Engineer: The target is a histidine kinase/HSP90-like ATPase domain-containing protein from Streptomycetaceae.

Target sequence: MTATTFGTGPAADLSAQFPVLPAPRPGLFLRQRLGGITAHLTADQETVHTVRSLALTVLVAHGVDLETAESAQLVLSELIGNAVRAGGEHVPLVVEVHRAEHDAVVTVHDPLADVGPRRTGTAPDSDEAESGRGLVLLDVLAPGWTVSPSAIGKRIRCRIPAAS

Starting minibinder: MKRKIPTKEEILSDPELRAEYKEFMRGFAELVRAKGFNLPTTEEEVAALSPEDRAFYKKLFPGEVVFLDN

Folding the sequences together gives this model.
Amino acid sequence: MTATTFGTGPAADLSAQFPVLPAPRPGLFLRQRLGGITAHLTADQETVHTVRSLALTVLVAHGVDLETAESAQLVLSELIGNAVRAGGEHVPLVVEVHRAEHDAVVTVHDPLADVGPRRTGTAPDSDEAESGRGLVLLDVLAPGWTVSPSAIGKRIRCRIPAAS
Amino acid sequence: MKRKIPTKEEILSDPELRAEYKEFMRGFAELVRAKGFNLPTTEEEVAALSPEDRAFYKKLFPGEVVFLDN
Repeated sequence: MTATTFGTGPAADLSAQFPVLPAPRPGLFLRQRLGGITAHLTADQETVHTVRSLALTVLVAHGVDLETAESAQLVLSELIGNAVRAGGEHVPLVVEVHRAEHDAVVTVHDPLADVGPRRTGTAPDSDEAESGRGLVLLDVLAPGWTVSPSAIGKRIRCRIPAAS
Repeated sequence: MKRKIPTKEEILSDPELRAEYKEFMRGFAELVRAKGFNLPTTEEEVAALSPEDRAFYKKLFPGEVVFLDN
């Protein structure tokens, strides 16, 4: 795929940056952000599937290569899965998915400040084999990922570098 | 019926979008309250945040702050 400058596609490329939603969906509210989207969701099969699909579409529409966008989709799935395992179905999340230079950035804000993946000191995945596998995925696809406390719980931020 | 994903500005300026957002966020906040999650959901809780933390909160939840005032 040839590197494309913004606005060089067909005349309708401006509308292609953000997909058109077919209808409002319970448990999901979307808005644009610079280079991507922000999603407020209560996590269930339908809302998670929709956000995963939108993450891929939005990243590609913003010029992120398909492989990088697919990796971001996997990272997003893992982060949401961790939050659901800890907080149960319908756990309220804020998800940000956007482009940074040629990379993808996935951020999940969840209200479970003391639960879920941790980079620091403790071995939280020693009790949870699935959690340990999730950390390996993040280390591979988004090396240097971070988790930090926030005013609304915690923020997990993953930058997925573009393929060289 | 099709519609675009709105911008922050459209949510803040379009009464129908703002009402939809507020109704969604009220349900979101009720769920947070009911499950005991650690997310500020009342005016008092948001007011207790530092100015920096409140700015962070408002960046994620644009427009009116999410409140459960019942």

Analyst: All structures and effects on binding here are computed predictions, not measurements.

Engineer: What does V32F, in the binder's second helix, do?

Analyst: It is predicted to strengthen binding and becomes the template, the design we build on. Valine reaches only target P92, while phenylalanine also meets P111 and I152. The larger ring probably fills this nonpolar patch better.

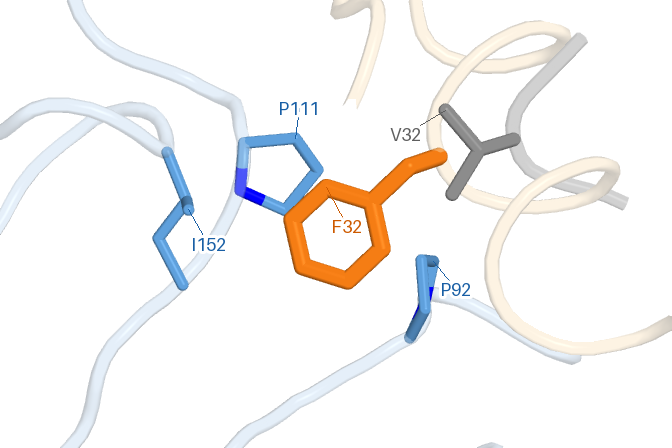
V32F, with the old side chain gray, the new one orange, and target P92, P111 and I152 blue. Here and below, any dashes link polar atoms that lie close in one sampled model; the text follows the consensus of the predictions, so the two can differ.

Engineer: And K35V, further along that helix?

Analyst: It is predicted to be severely damaging. Lysine hydrogen-bonds to the backbone of target G87 and lies against P92 and P111. Valine lacks that reach and polar tip, but the variant cannot be placed reliably, so its contacts are unknown.

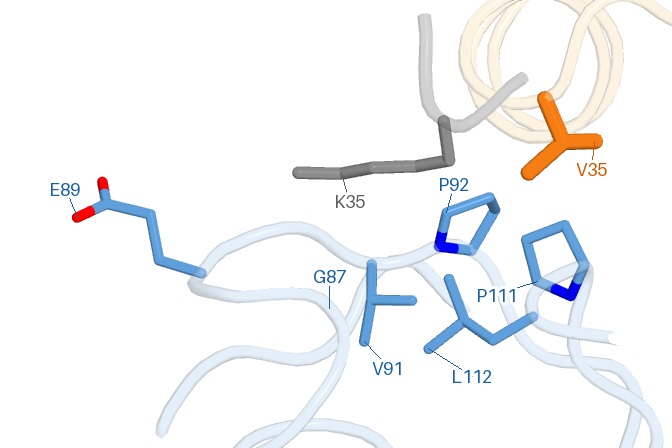
K35V laid onto the earlier design's pose, near target G87, P92 and P111.

Engineer: What about I11W in the first helix with L31N in the second?

Analyst: The pair underperforms badly in silico. Binder I11 rests against target F29 and R31, whereas tryptophan only grazes R31. Asparagine stays against target P92 and trades leucine's packing against T42 for a hydrogen bond. Losing the F29 contact may matter, but either substitution could be responsible.

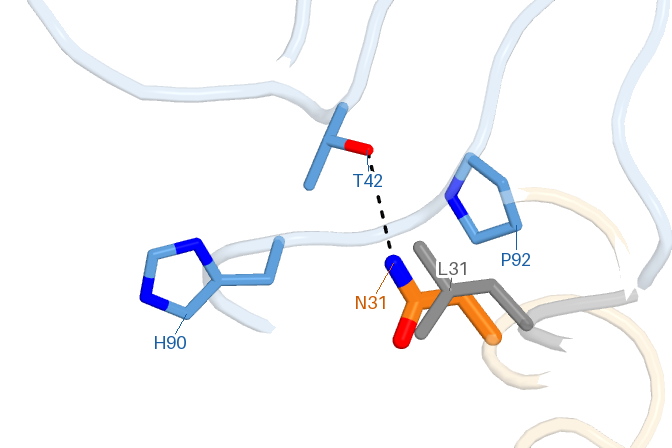
L31N beside target T42, H90 and P92.

Engineer: How does L31A fare with K59D, in the fourth helix?

Analyst: Together they are predicted to be advantageous, and both enter the template. Alanine keeps target P92 and gives up T42. Aspartate retains the backbone hydrogen bond to target R31 and removes a positive charge near R33, though it puts a negative one near E96. With one possible repulsion exchanged for another, the contacts leave the gain unexplained.

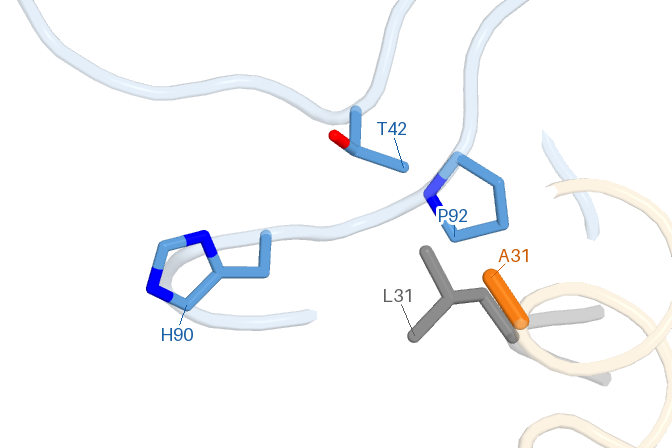
L31A beside target T42, H90 and P92.

Engineer: What happens with I5N, in the binder's opening loop?

Analyst: Binding is predicted to weaken. Isoleucine lies along target L30, R31 and Q32, with a backbone hydrogen bond to Q32. Asparagine picks up target L21 but loses L30 and that bond, suggesting that a nonpolar side chain seats the loop better against this strand.

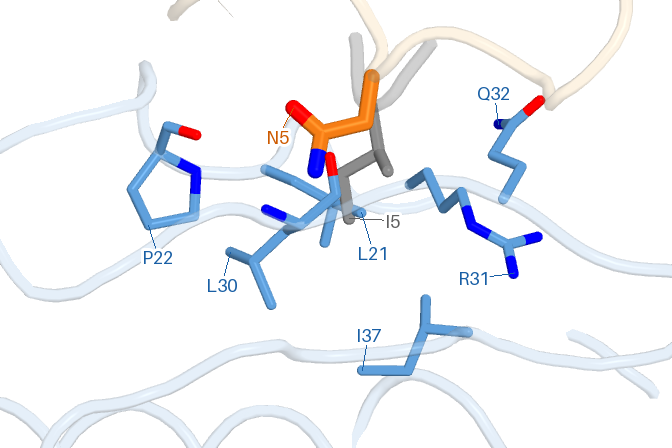
I5N among target L21, L30, R31 and Q32.

Engineer: And L17P, in the second helix, with D59L?

Analyst: This round underperforms in silico. Binder L17 has no consistent contact, and proline merely brushes target F29. Leucine at 59 loses the backbone hydrogen bond to target R31. That loss could contribute, as could proline's tendency to disrupt helices.

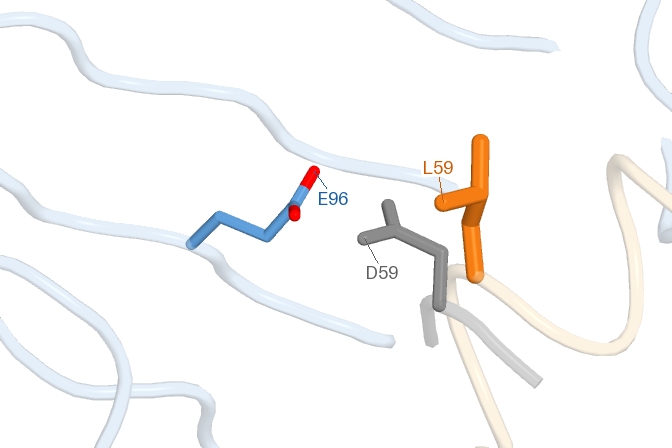
D59L near target E96.

Engineer: What does D59P do alone?

Analyst: It is predicted to be damaging. Proline makes no lasting target contact, and binder positions 59 and 60 both lose their backbone hydrogen bonds to target R31, perhaps because the helix end distorts. A new salt bridge from binder D69 to that arginine apparently cannot compensate.

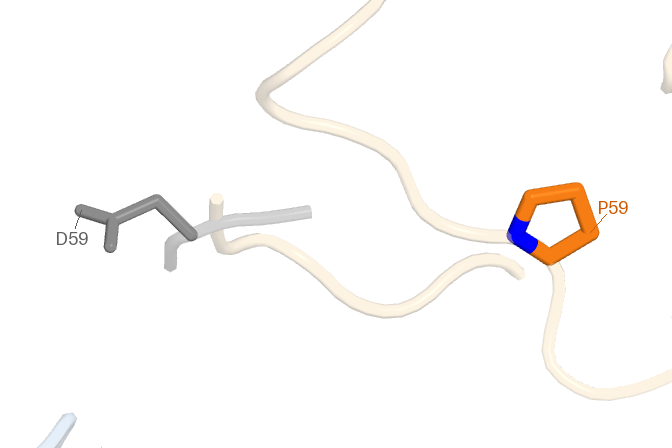
D59P, with the old binder laid onto the new pose and no target residue close enough to draw.

Engineer: How about P6W in the opening loop?

Analyst: It is predicted to weaken binding. Both residues make the same main-chain hydrogen bond with target Q32, so the direct contacts offer no explanation. Proline's rigidity may help hold the loop in shape.

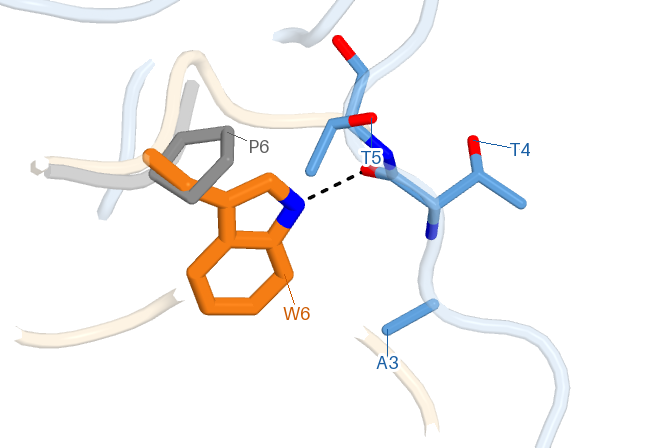
P6W, with the old binder laid onto the new pose, near target A3, T4 and T5.

Engineer: And F28H, in the second helix?

Analyst: Histidine underperforms in silico. Phenylalanine nestles among target H40, L41, P92, L93 and V94. Histidine keeps H40 and P92 and hydrogen-bonds to the L41 and L93 backbones, but loses V94. Broad nonpolar packing seems worth more here than those bonds.

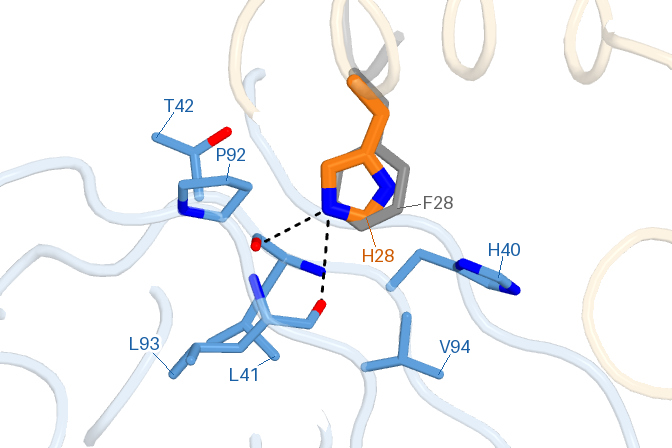
F28H among target H40, L41, P92, L93 and V94.

Engineer: What if A31L and F32V restore two starting residues?

Analyst: Binding is predicted to weaken sharply. Leucine regains target T42, but valine loses P111 and I152, and binder F28 parts from target H40. This agrees with the first round's preference for phenylalanine at 32, though leucine's share is unresolved.

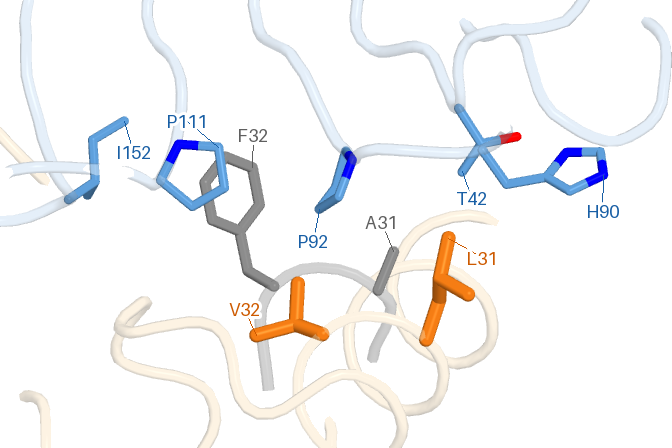
A31L and F32V with target T42, P92, P111 and I152.

Engineer: What about R3A, in the opening loop, with D59Y?

Analyst: The pair is predicted to be tolerated, with little change, so the template stays. Binder R3 has no consistent partner, and alanine only skims target L21. Tyrosine keeps the backbone bond to target R31, hydrogen-bonds to R33 and E96, and leans on E96. The added contacts bring no evident net gain.

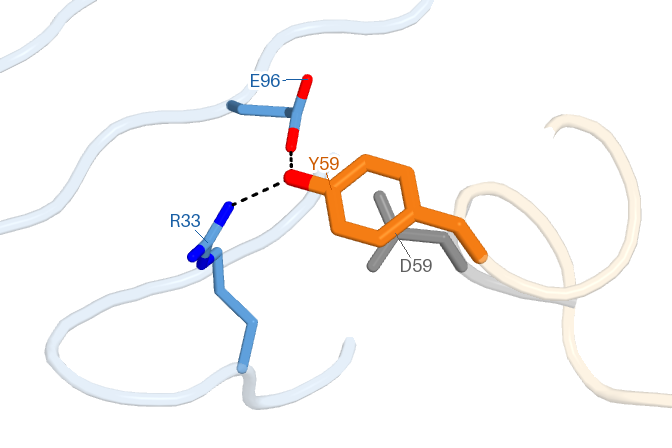
D59Y with target R33 and E96.

Engineer: And L39F, in the loop after the second helix, with Y57R in the fourth?

Analyst: That combination is predicted to be damaging. Phenylalanine makes fuller contact with target I152, but arginine loses tyrosine's packing against A151 and I152, scarcely reaching A151. A charged side chain may suit this nonpolar surface poorly, although neither substitution is tested alone.

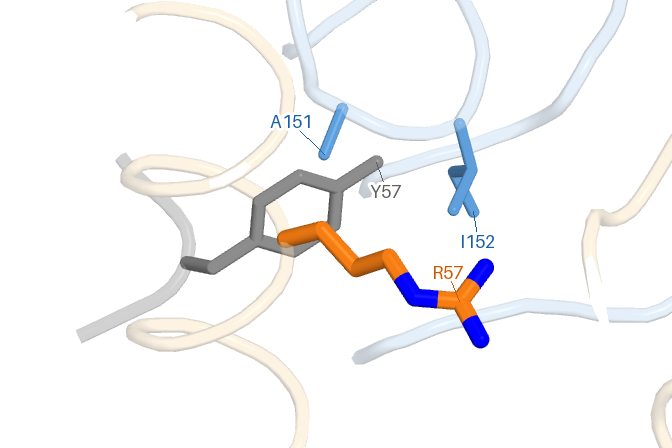
Y57R beside target A151 and I152.

Engineer: How do the loop substitutions R3N and F37V fare?

Analyst: They outperform the template in silico, and both are carried forward. Asparagine lightly brushes target V20 and L21. Valine keeps target P111 and I152 while dropping G153. The smaller side chain may fit more comfortably, but the contacts do not settle which change helps.

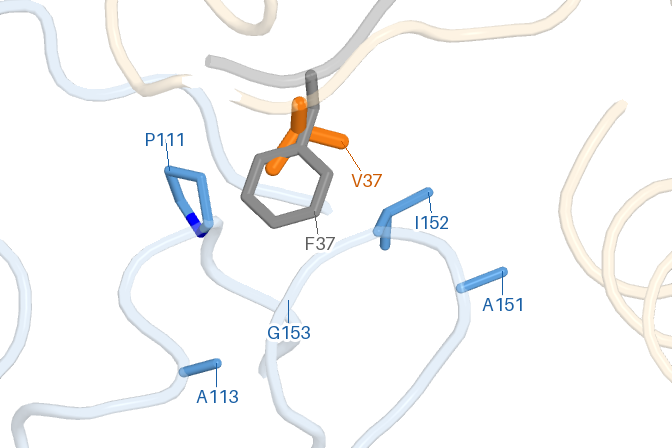
F37V near target P111, I152 and G153.

Engineer: What about I11V with V37F?

Analyst: They are predicted to weaken binding. Valine at 11 keeps target F29 but no longer reaches R31, while phenylalanine at 37 regains target G153. The cost could lie in the shorter reach at 11, the restored bulk at 37, or both.

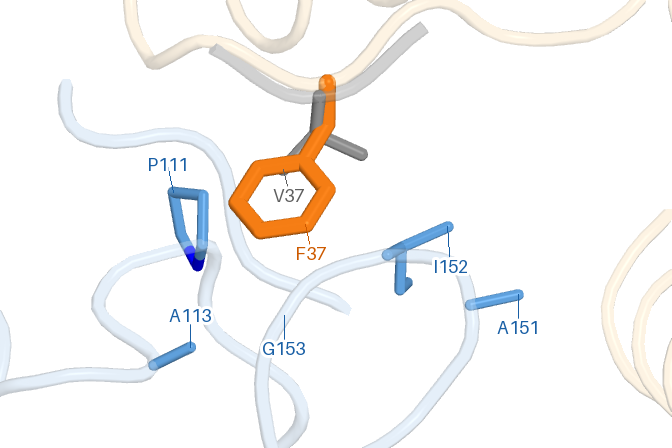
V37F near target P111, I152 and G153.

Engineer: And N3Y with I5L?

Analyst: Predicted binding is about level, so neither is kept. Tyrosine spreads over target F18, I37, V58, A61 and H62, hydrogen-bonding to H62. Leucine keeps target L30, R31 and Q32 and swaps F18 for I37, but loses the backbone bond to Q32. Gains and losses may cancel.

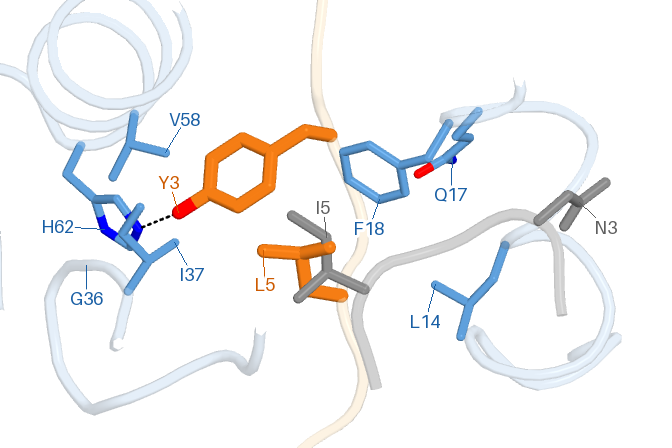
N3Y and I5L with target F18, I37, V58 and H62.

Engineer: What does N3R with F32V do?

Analyst: It underperforms in silico. Arginine meets target P24, while valine keeps P92 and I152 but loses P111. Binder F56 and Y57 also lose target I152, and binder L60 loses its backbone bond to target R31. The ring at 32 may support neighbouring contacts, though this round does not isolate it.

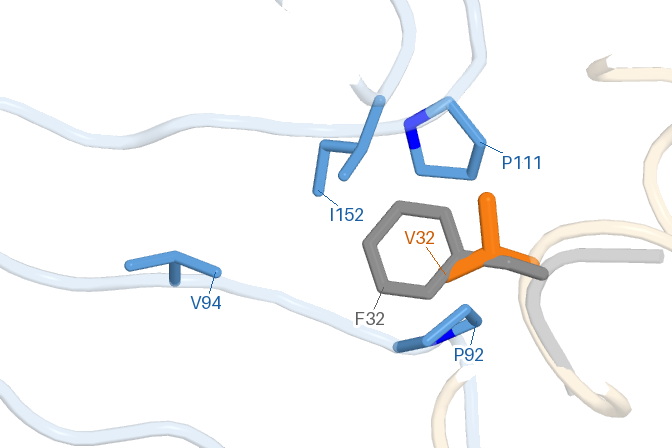
F32V among target P92, V94, P111 and I152.

Engineer: And V37M with D59T?

Analyst: These are predicted to be damaging. Methionine touches target P111 and I152 as valine does. Threonine keeps the backbone bond to target R31 and removes the like charge near E96. Nothing in those contacts accounts for the decline.

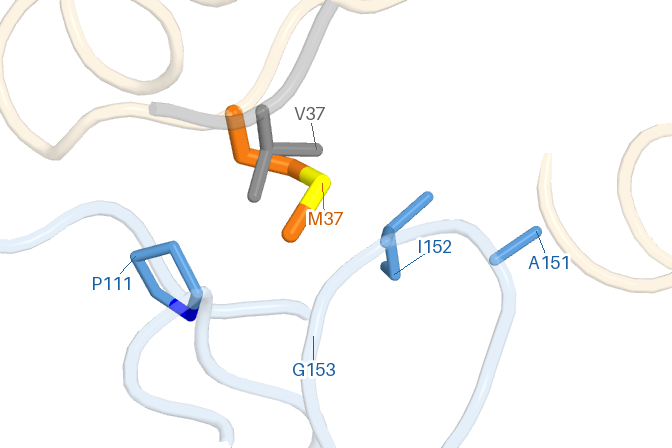
V37M beside target P111 and I152.

Engineer: Which design comes out best overall?

Analyst: The template carrying R3N, L31A, V32F, F37V and K59D. It far outperforms the start in silico, and its interface is predicted with confidence.

Final sequence: MKNKIPTKEEILSDPELRAEYKEFMRGFAEAFRAKGVNLPTTEEEVAALSPEDRAFYKDLFPGEVVFLDN

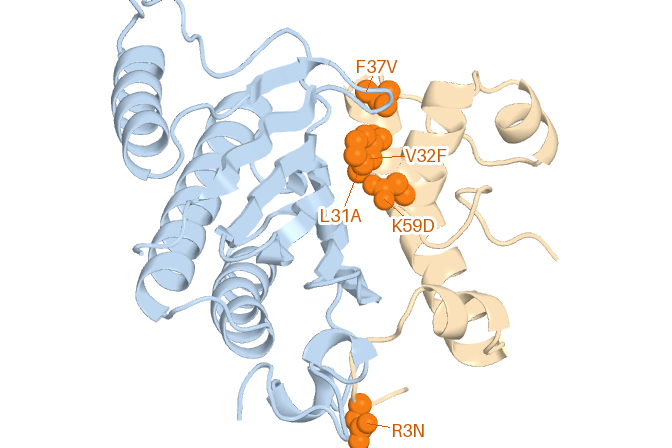
The final complex, with the target pale blue, the binder pale orange, and side chains that differ from the start as orange spheres.

Engineer: What does this target want from a binder?

Analyst: The predictions favor phenylalanines at binder positions 28 and 32, covering the largely nonpolar surface around target P92, V94, P111 and I152, with binder K35 reaching the target backbone nearby. Binder F56 and Y57 add aromatic packing at target A151 and I152. Along the target strand from F29 to Q32, they favor nonpolar binder residues such as I5 and I11, proline at 6, and backbone hydrogen bonds from binder 59 and 60 to target R31.

Small side chains at binder 31 and 37, asparagine at 3 and aspartate at 59 are favored only as parts of pairs, and tyrosine at 59 is tolerated alongside R3A. The predictions argue against polar replacements at 5 and 28, valine at 32 or 35, tryptophan at 6 and proline at 59. Extra contacts alone do not ensure stronger predicted binding.